The target is a ComF family protein from Bacillaceae. The site considered here lies near the start of the sequence shown, which may be one domain of the protein. It consists of helices and a neighboring loop, with a mix of nonpolar, polar and charged residues.

Target sequence: MKNRSIYQYNEGMKMILNQFKFRGDYELYKAFEAEMRKVFIRDFTKIDLISFIPLSDERLYERGFNQAEVLAQLITSNAVPLLVKKEESKQSKKNRQERISTENPFILLPHIHLQDNHILLIDDIYTTGTTIRHAAQLLLQEGAKQVSSLTLIRS

The starting design is an 85-residue minibinder: PSARYLRLRKKAMVGFYAALIKYVQEHLPSVEFFEFALAELLIFRAETAEKVKNMSEEEGLALIEEKVAEFENYLDELAEELAKQ

Backbone model:
């Protein structure tokens, strides 16, 4: 699994990203386009599908857009949704300590066919890689040949 | 508002934020620098949006390049001012 990030974490970059998220103006993400394309072209070859890490429906409603999807659209006009994020139940919230490291928060969308595809997953922040690994696990189980990731910031 | 004006306004916005992002990555400035820089960026955006309102696309793009260069100079000056403190 190949994982690349555009920028190293710093407080300035986090403040910029928060500014874009709070204003709800997804057009601001165009400021990242040149560097996103540069790294994509340089570091990734033979990608069959570009997809993105989903937000839960609740978060999507609150924010008005999915930043990972917006970032993916900077490098392709044909980003494909493959996953949805589970809503967290009241019981799951009470048991969070026990379940954080083992529960996969994603579900595959129905009727997808990934046989022998190399999939690139887009997200905004890479920390421990747990989010990417959970998504990749499902895609590989569905028949993907390889899963890679491109994120905006590595923390 | 015309399609040309919206394209120019978006081009300006992207230019100012791209300049700030590049500066932050190259210099790793303080939070204080960043707060002043963001405030000034919004002023640059508003002033540039007003000026490009009635310009041709070619005139507007030239103005945007000039204003982005001015903003870059402001970032250098701001860093020097804060370093004196």
């Amino acid at each position: 699994m190949k994982n690349r990030s555009i920028y190293q974490y710093n407080e300035g970059m986090k403040m910029i990203l928060n500014q874009f998220k709070f204003r709800g103006d997804y057009e601001l993400y165009k400021a990242f386009e040149a560097e996103m394309r540069k790294v994509f072209i340089r570091d990734f070859t033979k990608i069959d599908l570009i997809s993105f890490i989903p937000l839960s429906d609740e978060r999507l409603y609150e924010r008005g857009f999915n930043q990972a999807e917006v970032l993916a659209q900077l490098i392709t006009s044909n980003a494909v949704p493959l996953l949805v994020k589970k809503e967290e139940s009241k019981q799951s919230k009470k048991n969070r300590q026990e379940r954080i490291s083992t529960e996969n928060p994603f579900i595959l969308l129905p009727h997808i066919h990934l046989q022998d595809n190399h999939i690139l997953l887009i997200d905004d922040i890479y920390t421990t890689g747990t989010t990417i690994r959970h998504a990749a696990q499902l895609l590989l189980q569905e028949g993907a040949k390889q899963v890679s990731s491109l994120t905006l910031i590595r923390s | 508002p015309s399609a040309r004006y919206l394209r120019l306004r978006k081009k300006a916005m992207v230019g100012f934020y791209a300049a700030l992002i590049k500066y932050v990555q190259e210099h790793l400035p303080s939070v204080e620098f960043f707060e002043f820089a963001l405030a000034e960026l919004l002023i640059f955006r508003a002033e540039t949006a007003e000026k490009v309102k009635n310009m041709s696309e070619e005139e507007g793009l030239a103005l945007i390049e000039e204003k982005v260069a001015e903003f870059e100079n402001y970032l250098d000056e701001l860093a020097e001012e804060l370093a004196k403190q």

All structures and binding effects described here are computed, and none has been checked by experiment. Each mutant is compared with the working design, meaning the best variant up to that point.

We begin with V to N at position 24, in the binder's first helix. The starting design cannot be placed reliably on the target, so the valine's contacts are unknown. With this mutation, the binder's predicted hold on the target tightens. N24 hydrogen-bonds to the target's loop residue N10 and rests against its G12. An amide can make a bond that valine cannot, which probably helps fix the binder in place. This mutant becomes the working design.

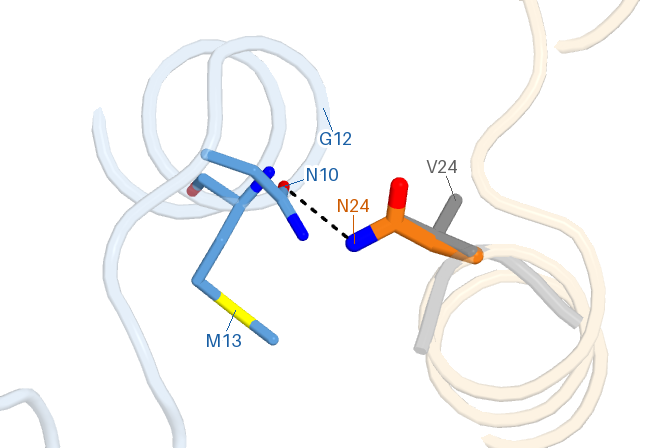
V to N at position 24, with the old side chain gray, the new one orange, and target N10, G12 and M13 blue. Dashes in these pictures mark polar contacts in a single prediction; the text counts only contacts that most of the models share.

The next mutant combines K to E at position 10 with L to E at position 42, in the second helix. K10 lies against target E27, near the like charge of target K30, while L42 has no consistent partner. The pair is predicted to be favorable. E10 forms a salt bridge with target K30, though it sits near the negative E27, and E42 forms one with target R23. Charge pairing may explain the gain, but neither mutation can be credited alone. Both are carried forward.

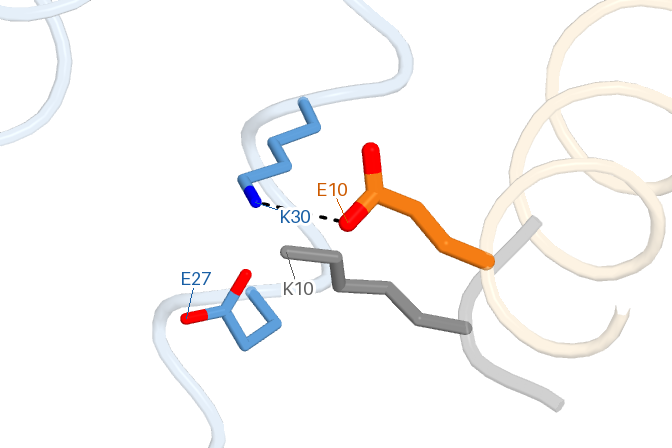
K to E at position 10, beside target E27 and K30.

Now take V to S at position 14 with L to R at position 38. V14 rests on target K30, and L38 grazes target M15. Together they lower predicted affinity. S14 makes only glancing contacts, R38 finds no steady partner, and the binder shifts, losing the salt bridge from its E10. Lost nonpolar packing is a plausible cause, though either mutation could be responsible. Neither is kept.

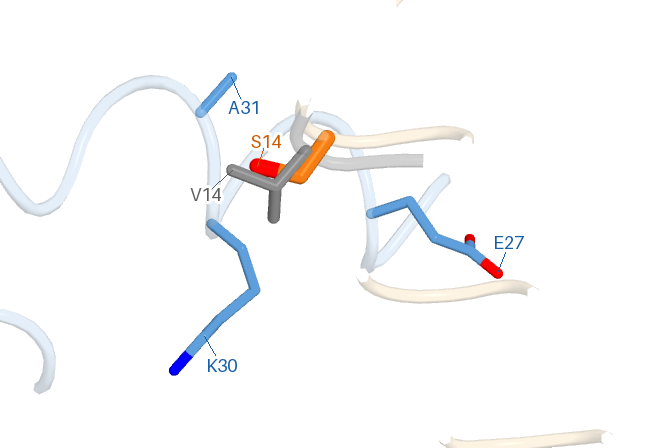
V to S at position 14, with target E27, K30 and A31.

Another mutant pairs V to Y at position 14 with L to M at position 20. The old residues touch target K30 and I16, respectively. In the model, these mutations strongly disfavor binding. No reliable placement emerges, so there are no new contacts to read. Tyrosine may be too bulky here, but the methionine cannot be ruled out. The working design stays as it is.

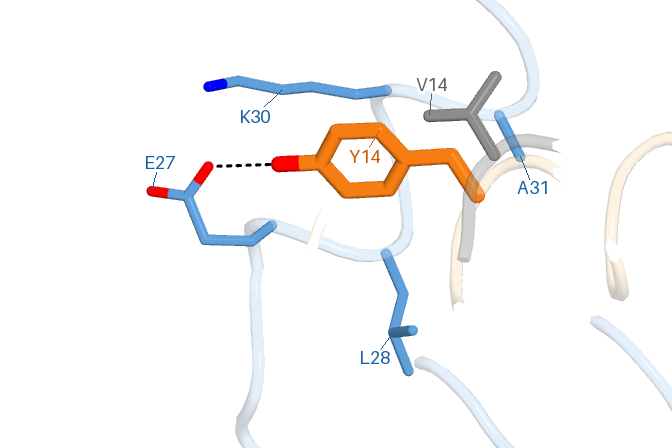
V to Y at position 14, with target E27, L28, K30 and A31.

L to T at position 38 replaces the leucine that grazes target M15. What this does to predicted binding is leave it about as is. T38 just brushes target Q19, so one marginal contact seems to stand in for another. The leucine stays.

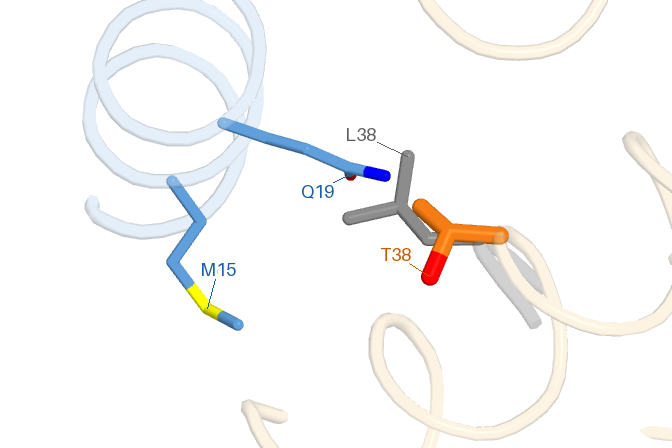
L to T at position 38, near target M15 and Q19.

F to M at position 34 alters a second-helix residue that sits against target G12, M15 and I16. Computed binding comes out far stronger than for the working design. M34 touches the same residues, so its own contacts do not explain the gain, though a flexible chain may fit this patch better than a rigid ring. Elsewhere, binder V14 reaches target A31, N24 adds a backbone hydrogen bond with target N10, and Q25 bonds to the backbone of target Q8. Binder L20 loses its contact with target I16, and E42 its salt bridge. M34 joins the working design.

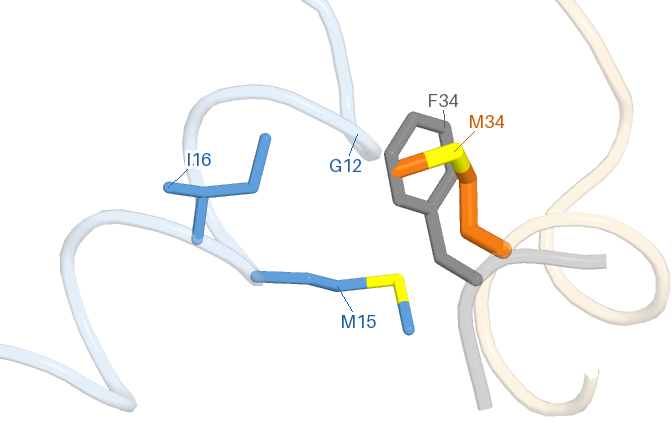
F to M at position 34, with target G12, M15 and I16.

Next come E to D at position 35 and L to A at position 38. E35 only skims target M15, while L38 now packs against it. With these mutations, the modeled hold loosens. Both new residues make only faint contact, and binder V31 also loses touch with M15. Less cover for that nonpolar side chain may be the reason. The pair is set aside.

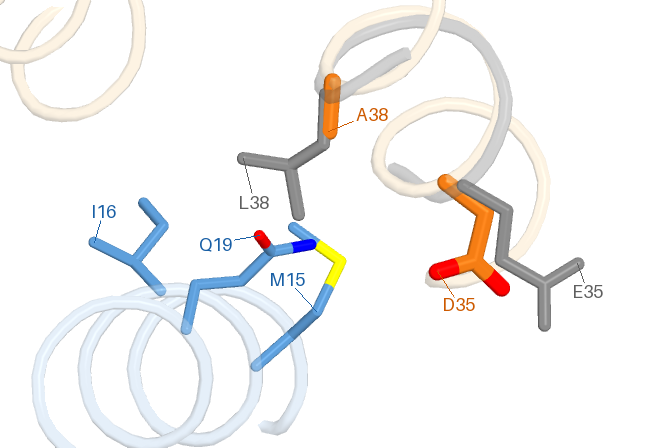
L to A at position 38 and E to D at position 35, with target M15, I16 and Q19.

V to D at position 14 changes the residue nestled against target K30 and A31. The prediction is strongly unfavorable. D14 hardly reaches target E27 and K30, and binder Y17 loses its hydrogen bond to target Q19. Aspartate likely gives up nonpolar packing while bringing negative charge near E27. Valine stays, and a preference for a compact nonpolar residue here also fits the serine and tyrosine mutants.

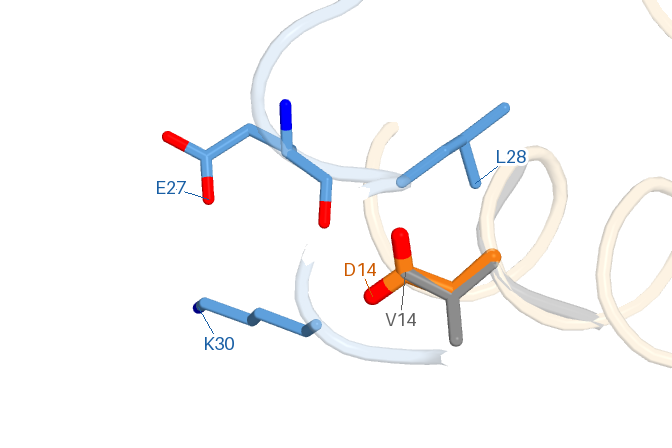
V to D at position 14, with the old binder overlaid on the new pose beside target E27, L28 and K30.

Y to T at position 17 replaces a residue that hydrogen-bonds to target Q19 and leans on target F20. Here is what that does to the binder: it lowers predicted affinity. T17 touches target F20 and A31 but makes no bond to Q19. Threonine is probably too short to do both of tyrosine's jobs, and it is not kept.

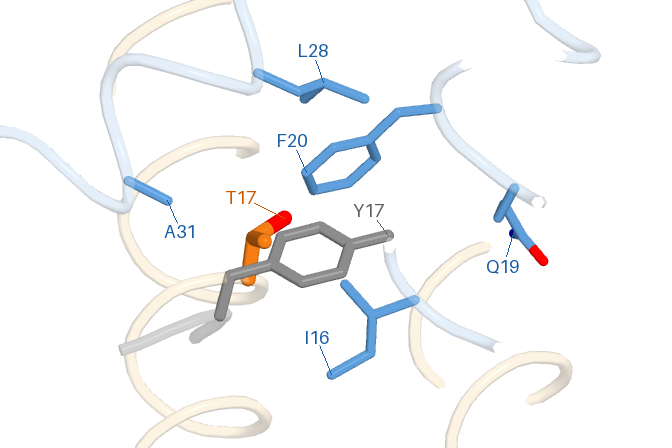
Y to T at position 17, with target I16, Q19, F20, L28 and A31.

E to K at position 10 restores the starting residue, removing the glutamate that pairs with target K30 and sits near target E27. This mutation has a roughly neutral influence on modeled binding. K10 lies against target D25 and E27 and forms a salt bridge with D25. Apparently either charge can find a partner on this mixed surface, which cautions against crediting E10 for the earlier gain. The working design retains E10.

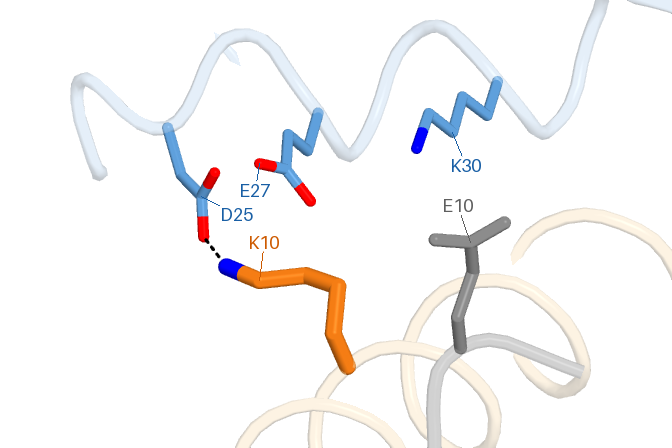
E to K at position 10, with target D25, E27 and K30.

Consider Q to L at position 25, where glutamine touches target Y7 and bonds to the backbone of target Q8. Its predicted effect on binding is to weaken it. L25 still touches Y7, but the bond to Q8 is gone, as is binder N24's backbone bond with target N10. Packing alone seems not to satisfy this loop, and glutamine stays.

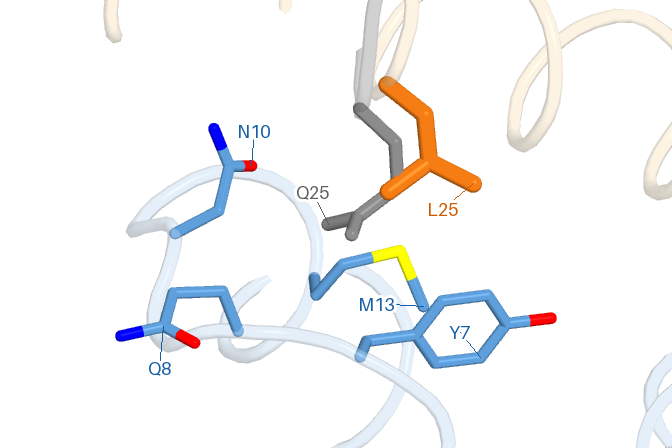
Q to L at position 25, with target Y7, Q8, N10 and M13.

N to Y at position 24 replaces the residue that rests on target G12 and hydrogen-bonds with target N10, including through the backbone. Predicted binding comes out far weaker than for the working design. Y24 still bonds to N10 and presses on target N10, G12 and M13, but the backbone bond disappears, as do the hydrogen bonds from binder Y17 and Q25. The large ring probably disturbs the helix's close fit. It is not adopted.

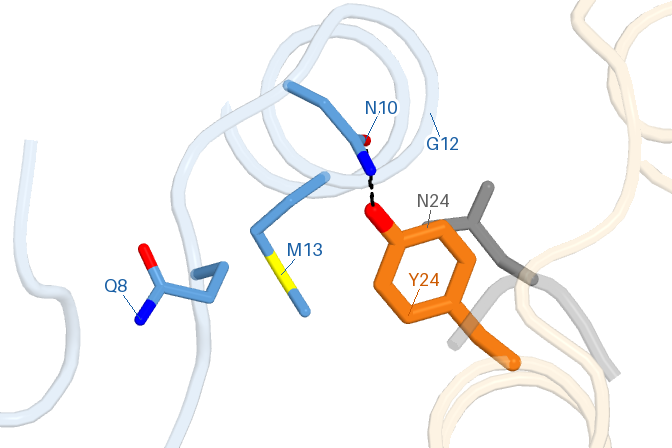
N to Y at position 24, with target Q8, N10, G12 and M13.

E to D at position 35 now appears alone, shortening a side chain that skims target M15. The binder's predicted hold is essentially unchanged. D35 skims M15 in the same way, and the glutamate is retained. This points to the alanine at position 38 as the likely cause of the earlier pair's loss. Threonine is tolerated at 38, but in the F34 background, where leucine has little contact to lose.

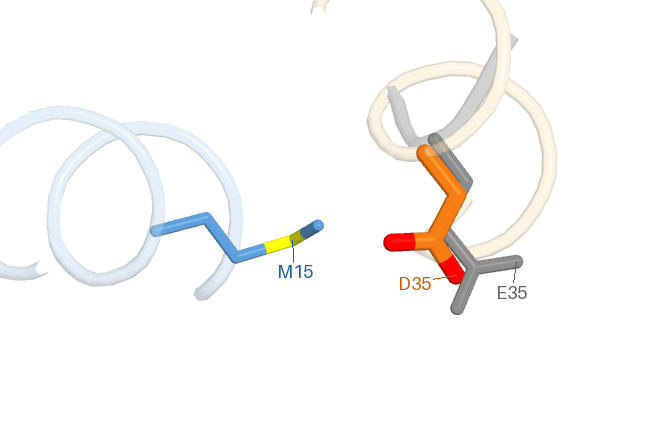
E to D at position 35, beside target M15.

E to N at position 42 changes a residue that now hydrogen-bonds to target Q19. The model shows no appreciable effect on binding. N42 only brushes Q19, suggesting that this bond contributes little. Binder N24's backbone bond also vanishes here, so losing it cannot by itself explain other setbacks. E42 remains.

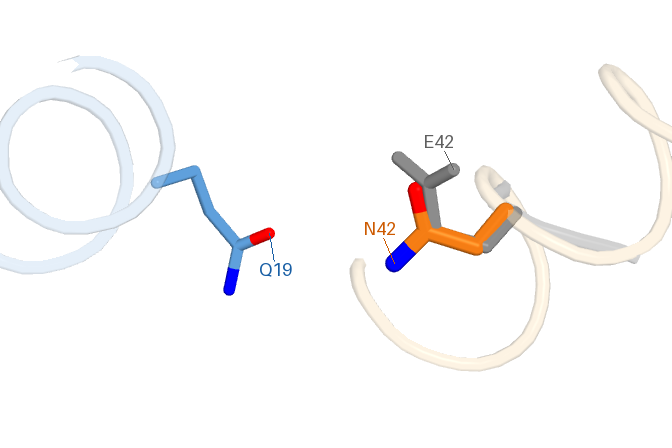
E to N at position 42, beside target Q19.

N to H at position 24 again replaces the asparagine that bonds to target N10 and sits on target G12. It lowers predicted affinity sharply. H24 keeps a hydrogen bond to N10 and touches target G12 and M13, yet the same hydrogen bonds are lost as with tyrosine. Bonding to N10 seems insufficient unless the side chain is also compact. Asparagine stays.

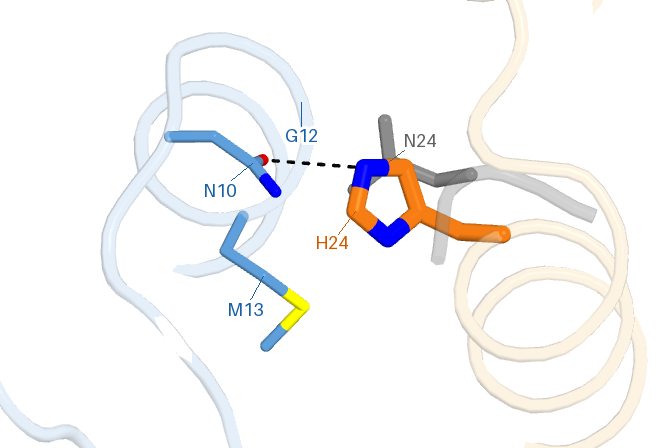
N to H at position 24, with target N10, G12 and M13.

Y to G at position 17 removes the side chain that engages target Q19 and F20. In the model, this mutation disfavors binding. G17 scarcely touches target A31, and although binder L20 and I21 settle onto target I16, that appears not to compensate. As with threonine, losing the tyrosine's reach is the likely cost, and glycine may also destabilize the helix. Tyrosine is retained.

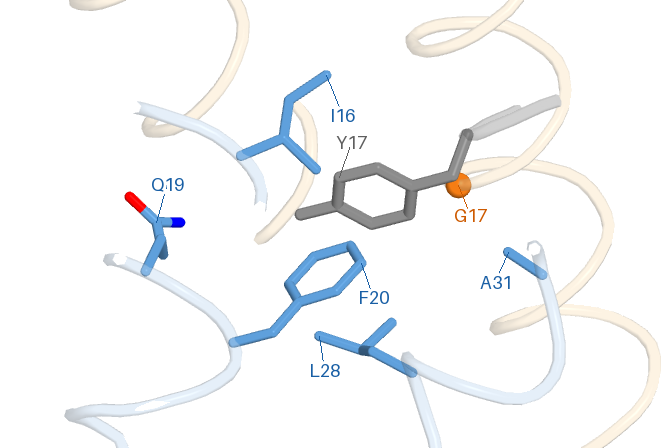
Y to G at position 17, with target I16, Q19, F20, L28 and A31.

The best variant overall carries E10, N24, M34 and E42. It ranks far above the start in predicted binding and has a confidently modeled interface.

Its sequence is: PSARYLRLREKAMVGFYAALIKYNQEHLPSVEFMEFALAELEIFRAETAEKVKNMSEEEGLALIEEKVAEFENYLDELAEELAKQ

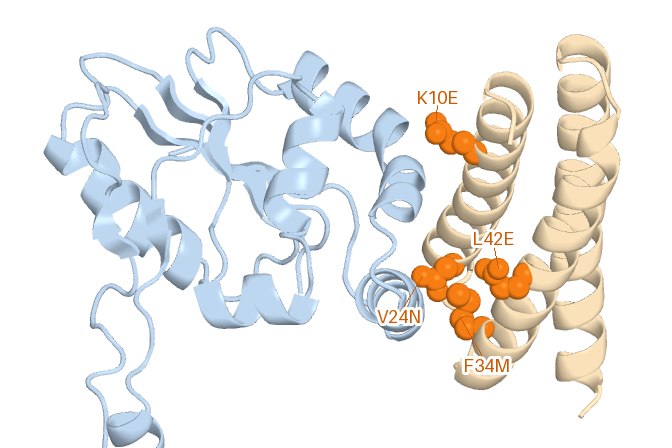
The whole final complex, with the target pale blue, the binder pale orange, and side chains that differ from the start as orange spheres.

For this target, the predictions favor a binder that offers hydrogen bonds to the loop and well-fitted nonpolar side chains to the helices. At the loop, that means a compact asparagine at position 24 for target N10 and glutamine at 25 for target Y7 and Q8. Along the first helix, it means valine at 14 against target K30 and A31, and tyrosine at 17 spanning target Q19 and F20. On the second helix, it means flexible methionine at 34 over target G12, M15 and I16, probably supported by leucine at 38. Binder M13, I21 and V31 also pack into the interface, though no mutant tests them.

Positions 10, 35 and 42 tolerate the polar or charged alternatives tried. The predictions argue against rings at 24 or 34, aspartate at 14, small residues at 17, leucine at 25 and, less directly, alanine at 38 and serine or tyrosine at 14.